The target was the HpcH/HpaI aldolase/citrate lyase domain-containing protein from Microcystis.

Target sequence: MNPITSHYTTDIDHLRLFLFTTDALLAKQAEQVGIDSIIVDWERIGKRERQISYSTQINADTPEDVVALAEVISIPITVRINPLDNNTSDEIETALDSGAKIIMLPMAKVPSEVDKFISLVNGRAKTLVQIETHTLVEHCHELRDLGWDYSYIGLNDLMISRQKTLFGIYWQMVQLNKFFKF

Starting minibinder sequence: MLRAFLIDKDDNTFIYFYYDDDGDAVITIENDDEPSFRFRMSEESFDDLADRLEKLFDLTGDEVQLYDDDD

Backbone model:
Amino acid sequence: MNPITSHYTTDIDHLRLFLFTTDALLAKQAEQVGIDSIIVDWERIGKRERQISYSTQINADTPEDVVALAEVISIPITVRINPLDNNTSDEIETALDSGAKIIMLPMAKVPSEVDKFISLVNGRAKTLVQIETHTLVEHCHELRDLGWDYSYIGLNDLMISRQKTLFGIYWQMVQLNKFFKF
Amino acid sequence: MLRAFLIDKDDNTFIYFYYDDDGDAVITIENDDEPSFRFRMSEESFDDLADRLEKLFDLTGDEVQLYDDDD
Repeated sequence: MNPITSHYTTDIDHLRLFLFTTDALLAKQAEQVGIDSIIVDWERIGKRERQISYSTQINADTPEDVVALAEVISIPITVRINPLDNNTSDEIETALDSGAKIIMLPMAKVPSEVDKFISLVNGRAKTLVQIETHTLVEHCHELRDLGWDYSYIGLNDLMISRQKTLFGIYWQMVQLNKFFKF
Repeated sequence: MLRAFLIDKDDNTFIYFYYDDDGDAVITIENDDEPSFRFRMSEESFDDLADRLEKLFDLTGDEVQLYDDDD
């Protein structure tokens, strides 16, 4: 018998909005309307290829995209790196050298991977953790006391955050119809 | 008033918001099989969020409509 449904409730004053783009004009306009950070996406093509293949011939953005954006915006640039593996330390170094102020980890499966990521960043940038795998969602309560700065609940194209959690929104035309049917 | 944003990964996940008895907006993410996440913010903070979202969607060319739900 489970008499109580579990809830994670928190008070927030400000949800942070993140926008995926390497387009300098769009990034500058986003900064002007109050977007908190621009995400440059180094994660390789994997799932969701149909949702993004129309707009790009290239699997991932580049370090040069970070450098170019830093010349035109003042808000922090976030780099989404690849899932944790043996190359993660080198990828973090490249992100920092390119000017990233926030490093975003996708596909973490267990809290120990989050802890490893935090230690590799070692305070040199803010850490943003995607909570998007089934196994990590099952262990969300263990994440609360780890040292990440932001989190994103990645149910497809939506991110949610506060001081240790960010809320970001990315939409596709087809999916918007579902948000507004009541 | 109740407004809802729906994240459709697999039709089991919903985002709702509603105003509580104190007039604060509560944003809830629910999945049938998982704990819900709830974020509470003042009406002023929610208005700011909604304004920024509307401006962002104008830039990206997305069409967005927010509804009140009196249920």

All structures and effects on binding described here came from computational prediction, and none was measured in a laboratory.

Step 1 made the binder substitutions R38→K, L53→F and F57→Q. For this variant, predicted affinity fell relative to the starting design. R38 had paired its backbone with target Y8 and T10, while helix residues L53 and F57 had rested against target L17 and W171. The variant could not be placed reliably, so any harm from enlarging one hydrophobic side chain and making another polar remained conjecture.

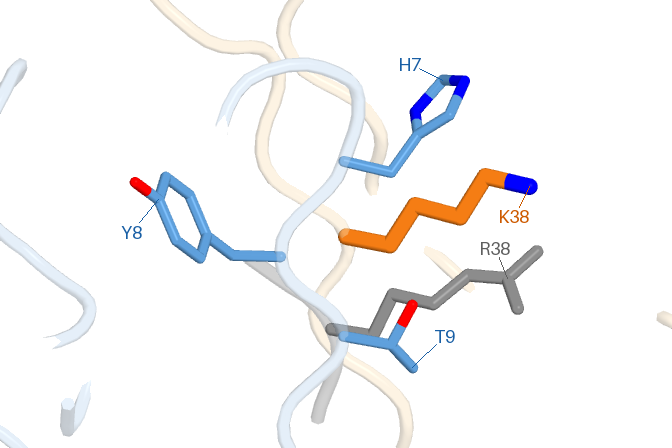
R38→K near target H7, Y8 and T9, with the old side chain gray, the new one orange and target residues blue. Here and below, any dashes link polar atoms that lie close in one sampled model; some don't hold up in repeat predictions, and the text doesn't count them.

With R38→I and L49→D in step 2, predicted affinity rose sharply, and this variant became the working design. In the first helix, L49 had made only nonpolar contacts, with target L15 and L17. D49 hydrogen-bonded to target H14 and the L15 backbone, and binder S45 also bonded to H14 in the shifted pose. I38, in the fourth strand, kept contact with target T9 and T10 but lost the pairing with Y8. The new polar network plausibly drove the gain, although neither substitution was tested alone.

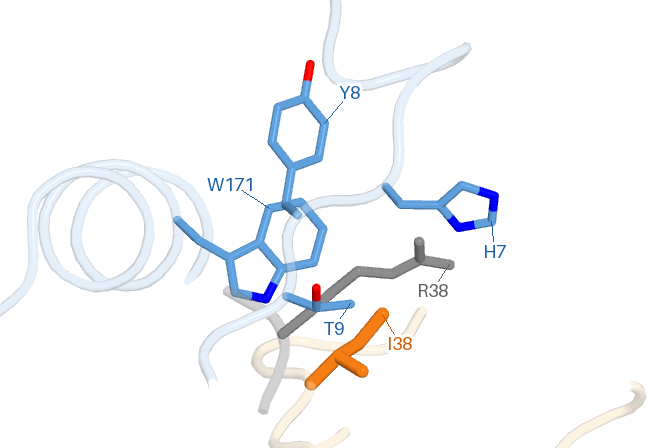
R38→I near target H7, Y8, T9 and W171.

Step 3 combined F17→Y, I38→T and D49→E, and the computed result was negative for binding. T38 lost the contacts with target T9 and T10. E49 retained the hydrogen bonds but stopped packing against target L15, and binder S45 lost target H14, suggesting that the longer acid fitted less well. Binder position 17 only grazed target L15 in either form.

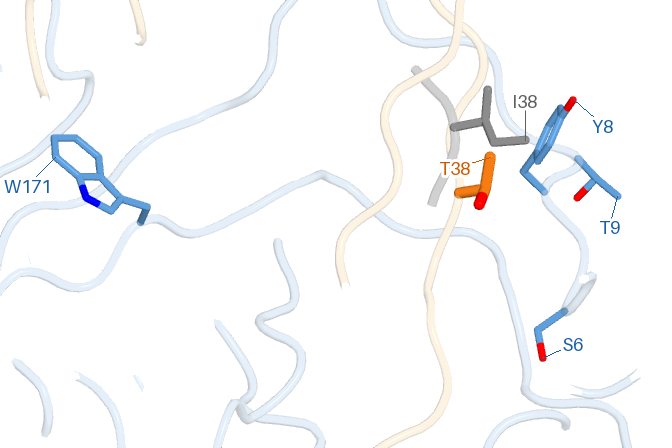
I38→T near target Y8, T9 and W171.

For the I15→N, F37→Q and F39→L variant of step 4, predicted affinity fell steeply. All three were strand positions: I15 had contacted target I160, F37 target W171 and Q172, and F39 target T10, I12 and R162. No dependable pose emerged, but removing so much hydrophobic surface may have weakened both the interface and the binder's sheet.

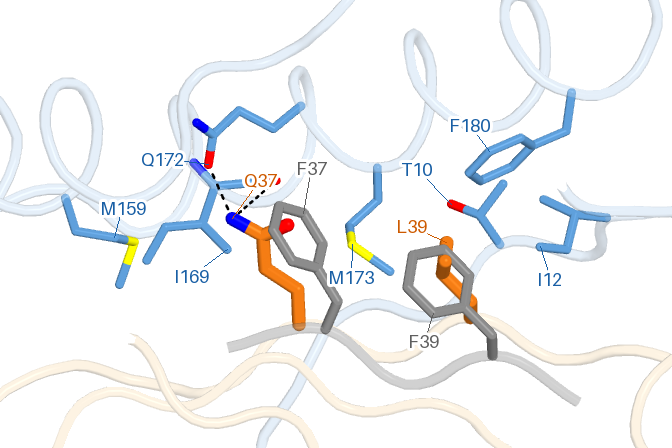
F37→Q and F39→L near target T10, I12 and Q172.

With S36→Q, D48→E and A50→M in step 5, predicted affinity rose, and all three entered the working design. Q36, in the fourth strand, brushed target H7 and Y8, where serine had made no stable contact. In the helix, E48 lay against target H14 as D48 had, and position 50 stayed out of the interface. These small contact changes did not explain the improvement.

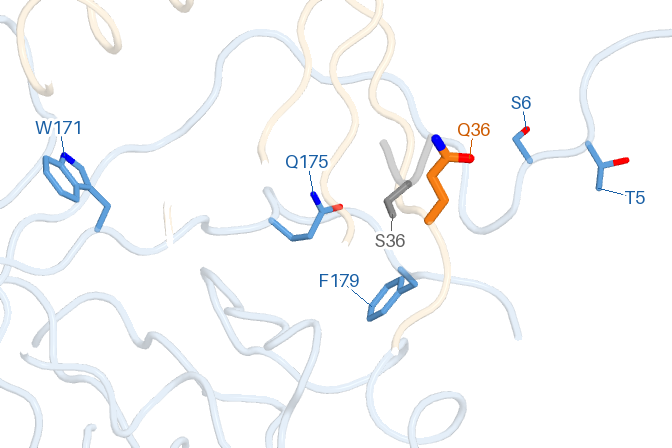
S36→Q near target T5, S6 and W171.

Step 6 introduced D8→Y, I29→V and E34→I, which were computed to be strongly negative for binding. The shorter V29, in the third strand, lost target L155. I34 gained contact with target V137 and L155, while binder Y8 only skimmed target V174. Binder Q36 also gained backbone pairing with target Y8, so added contacts did not guarantee a better prediction.

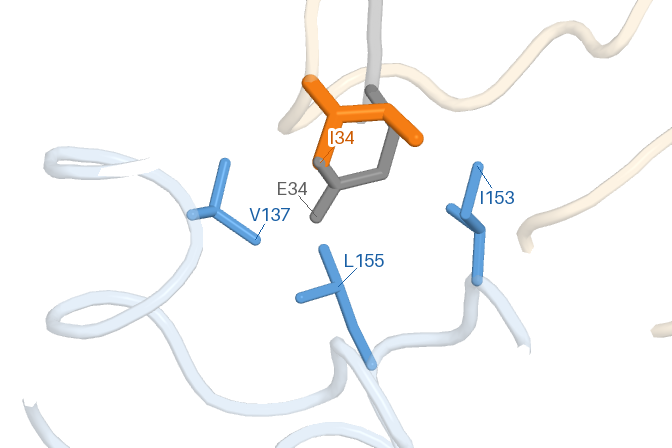
E34→I near target V137, I153 and L155, with the old binder laid onto the new pose.

For step 7, comprising I7→N, M41→G and F57→L, predicted affinity dropped far below that of the working design. N7, in the first strand, gained a hydrogen bond to the target F167 backbone. However, loop residue G41 kept little of methionine's contact with target I12, and L57 lost target W171. The lost nonpolar packing probably outweighed the new bond.

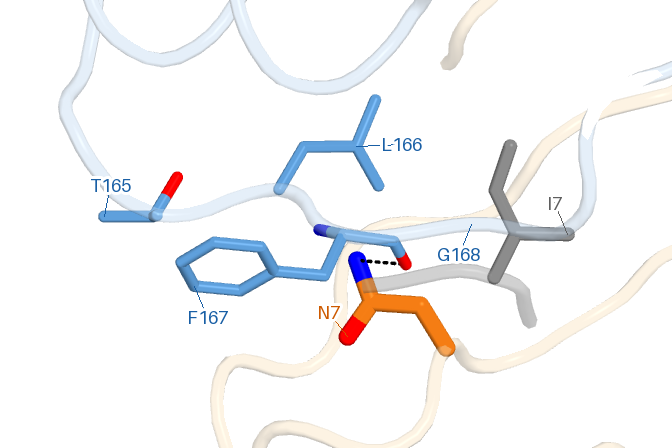
I7→N near target L166, F167 and G168, with the old binder laid onto the new pose.

With D8→E, E30→Q and P35→G in step 8, predicted affinity fell sharply. None of the original strand residues had engaged the target firmly. E8 and Q30 made no lasting contact, and G35 only grazed target I4, S6 and F167. The contacts offered no clear cause, although replacing proline with glycine could have loosened the fourth strand.

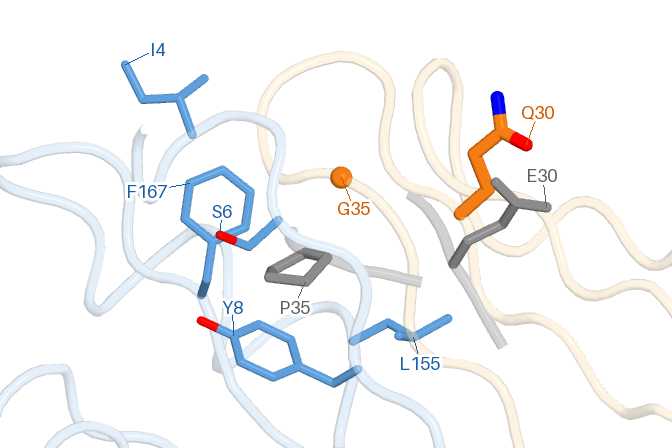
P35→G and E30→Q near target I4, S6, L155 and F167.

In step 9, E30→A, I38→M and F57→L gave a negative computed outcome for binding. M38 preserved isoleucine's contacts in the working design, including backbone pairing with target Y8 and T10, and A30 remained away from the target. L57 again lost target W171, making the missing aromatic ring a plausible cause.

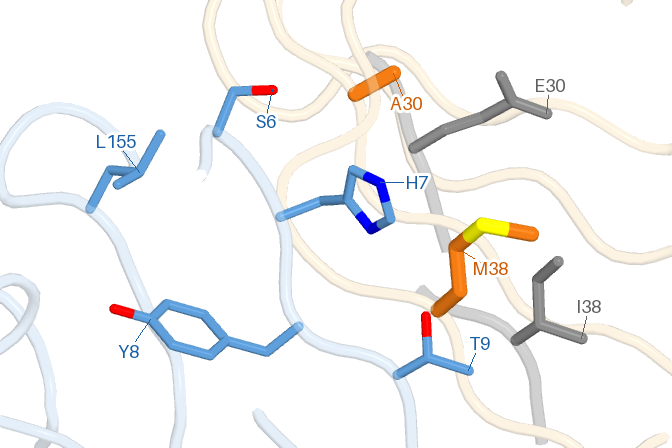
I38→M and E30→A near target Y8, T9 and L155.

For the I15→L and I29→A variant of step 10, predicted affinity fell steeply. I29 had packed against target L155, whereas I15 no longer had a stable target contact. The variant's placement was uncertain. Both substitutions removed β-branched side chains, which favor strands, so a less stable binder sheet was one possible explanation.

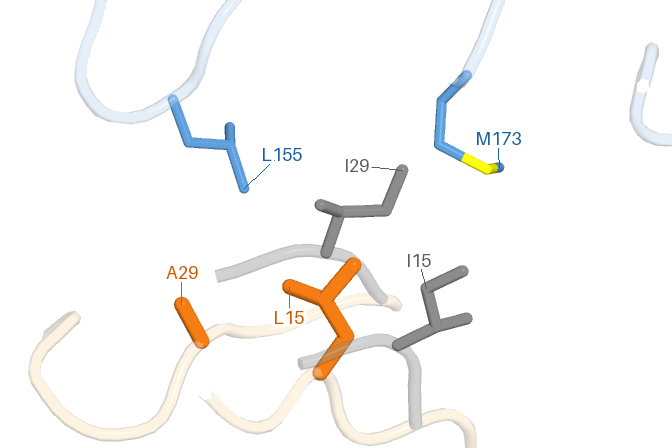
I15→L and I29→A near target L155 and M173, with the variant laid onto the earlier design's pose.

With I38→V, D49→T and L59→M in step 11, predicted affinity dropped sharply and the binder adopted a different pose. V38 retained the strand contacts. T49 still bonded to the target L15 backbone but lost H14, consistent with a role for aspartate there. Further along the helix, M59 kept target Q29 and exchanged L26 and A30 for V33.

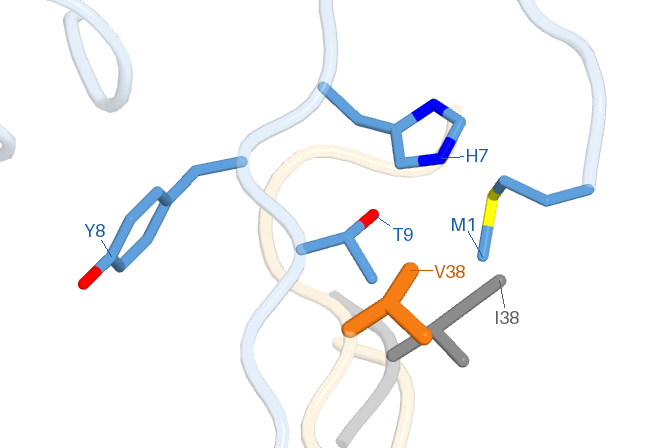
I38→V near target H7, Y8 and T9, with the old binder laid onto the new pose.

Step 12, combining E30→L, F39→L and R40→A, was computed to be strongly negative for binding. E30 had lain outside the interface, but F39 had packed against target T10 and I12, and R40 had paired its backbone with both. No reliable pose was obtained. Alanine can still form backbone hydrogen bonds, so lost side-chain bulk or strand preference may have mattered more.

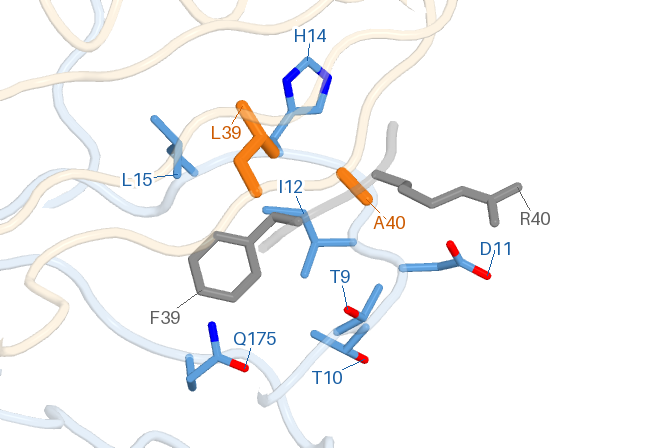
F39→L and R40→A near target T10, D11 and I12, with the variant laid onto the earlier design's pose.

For the P35→V, I38→R and T60→L variant of step 13, predicted affinity rose, and it became the working design. The restored R38 hydrogen-bonded to target T9 and kept its backbone pairing with T10, though not Y8. L60 extended the helix's hydrophobic face to target L26, whereas threonine had only brushed target W171. V35, like proline, made no stable contact. Arginine's return suggested that the gain in step 2 owed more to D49 than to I38.

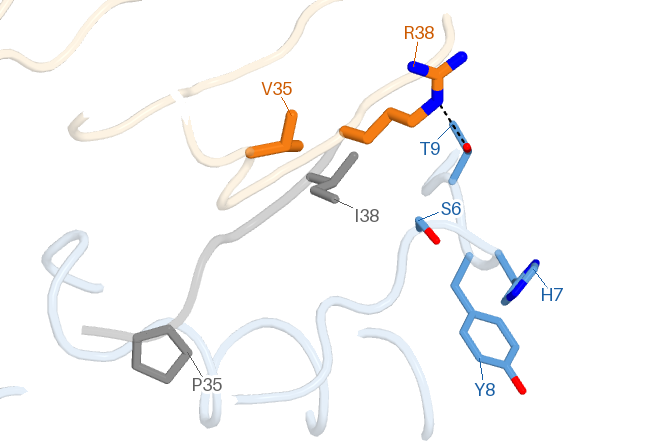
I38→R and P35→V near target H7, Y8 and T9.

With I29→T and F39→H in step 14, predicted affinity fell and the pose changed. T29 contacted target L166, whereas I29 had by then lost steady contact. H39 kept target I12 but exchanged T10 for Y8 and K178. The more polar ring may have suited this site less well than phenylalanine.

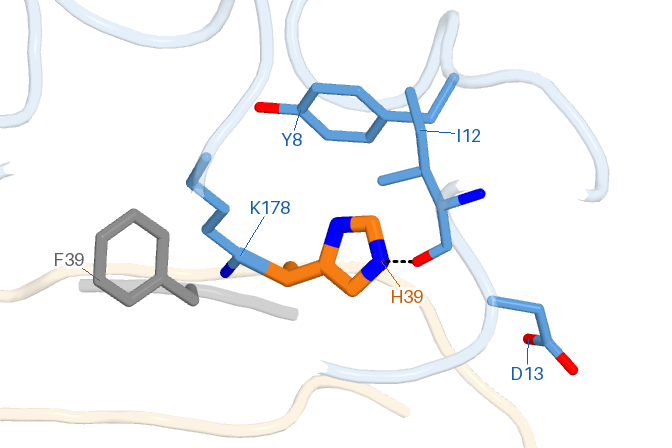
F39→H near target Y8, I12 and K178, with the old binder laid onto the new pose.

In step 15, F14→E and N31→L were computed to be negative for binding. Binder position 14, in the second strand, made no stable target contact before or after. In the third strand, N31 had touched target F182, while L31 met target V137, I153 and L155 in a different pose. Leucine may have drawn the binder toward this hydrophobic patch at the expense of its earlier fit.

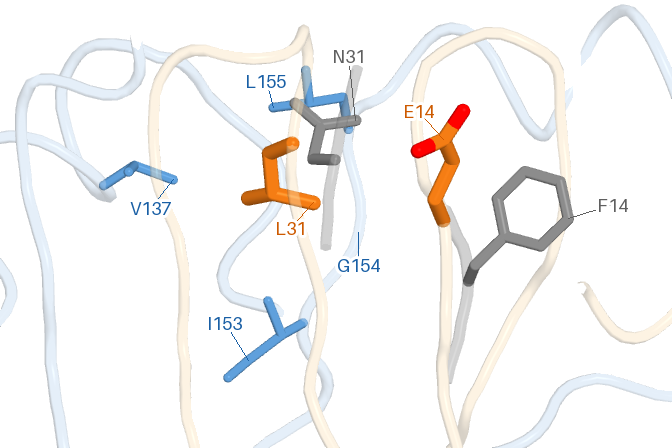
N31→L and F14→E near target V137, I153 and L155, with the old binder laid onto the new pose.

The best design overall was that of step 13, which carried P35→V, S36→Q, D48→E, L49→D, A50→M and T60→L relative to the start. It had a confidently modelled interface and was predicted to bind far better than the starting design.

Final sequence: MLRAFLIDKDDNTFIYFYYDDDGDAVITIENDDEVQFRFRMSEESFDEDMDRLEKLFDLLGDEVQLYDDDD

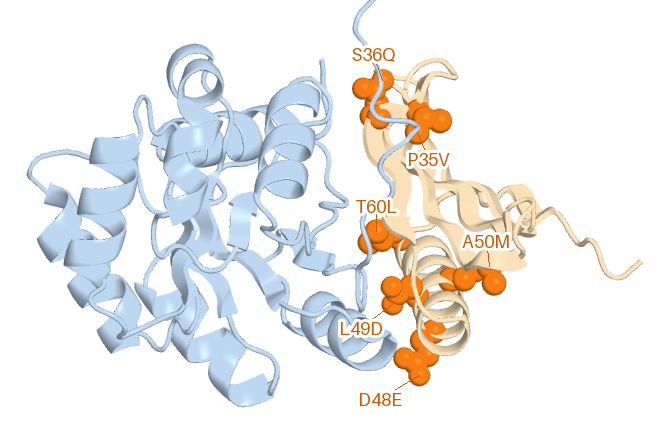
The whole final complex, with the target pale blue, the binder pale orange and side chains differing from the start as orange spheres.

Because substitutions were always grouped, preferences at single positions remained inferences. The predictions favored a binder strand pairing its backbone with target T10 and I12, with R38 bonding to target T9, R40 forming a salt bridge with target D11, and hydrophobic F39 and M41 covering target I12. On the helix, they favored a short acid at position 49, supported by S45 and E48 around target H14, while R52 formed a salt bridge with target D36. The rest of that face called for nonpolar side chains: L53 against target L17, L56 against target I35, and L59 and L60 against target L26.

The predictions disfavored variants that replaced binder F39 or D49, trimmed R40 or M41, or altered strand residues I15 and I29. Variants lacking F57 also fared worse, although it was not among the final contacts. Hydrophobic additions reaching target V137 and L155 came with altered poses and weaker predicted binding.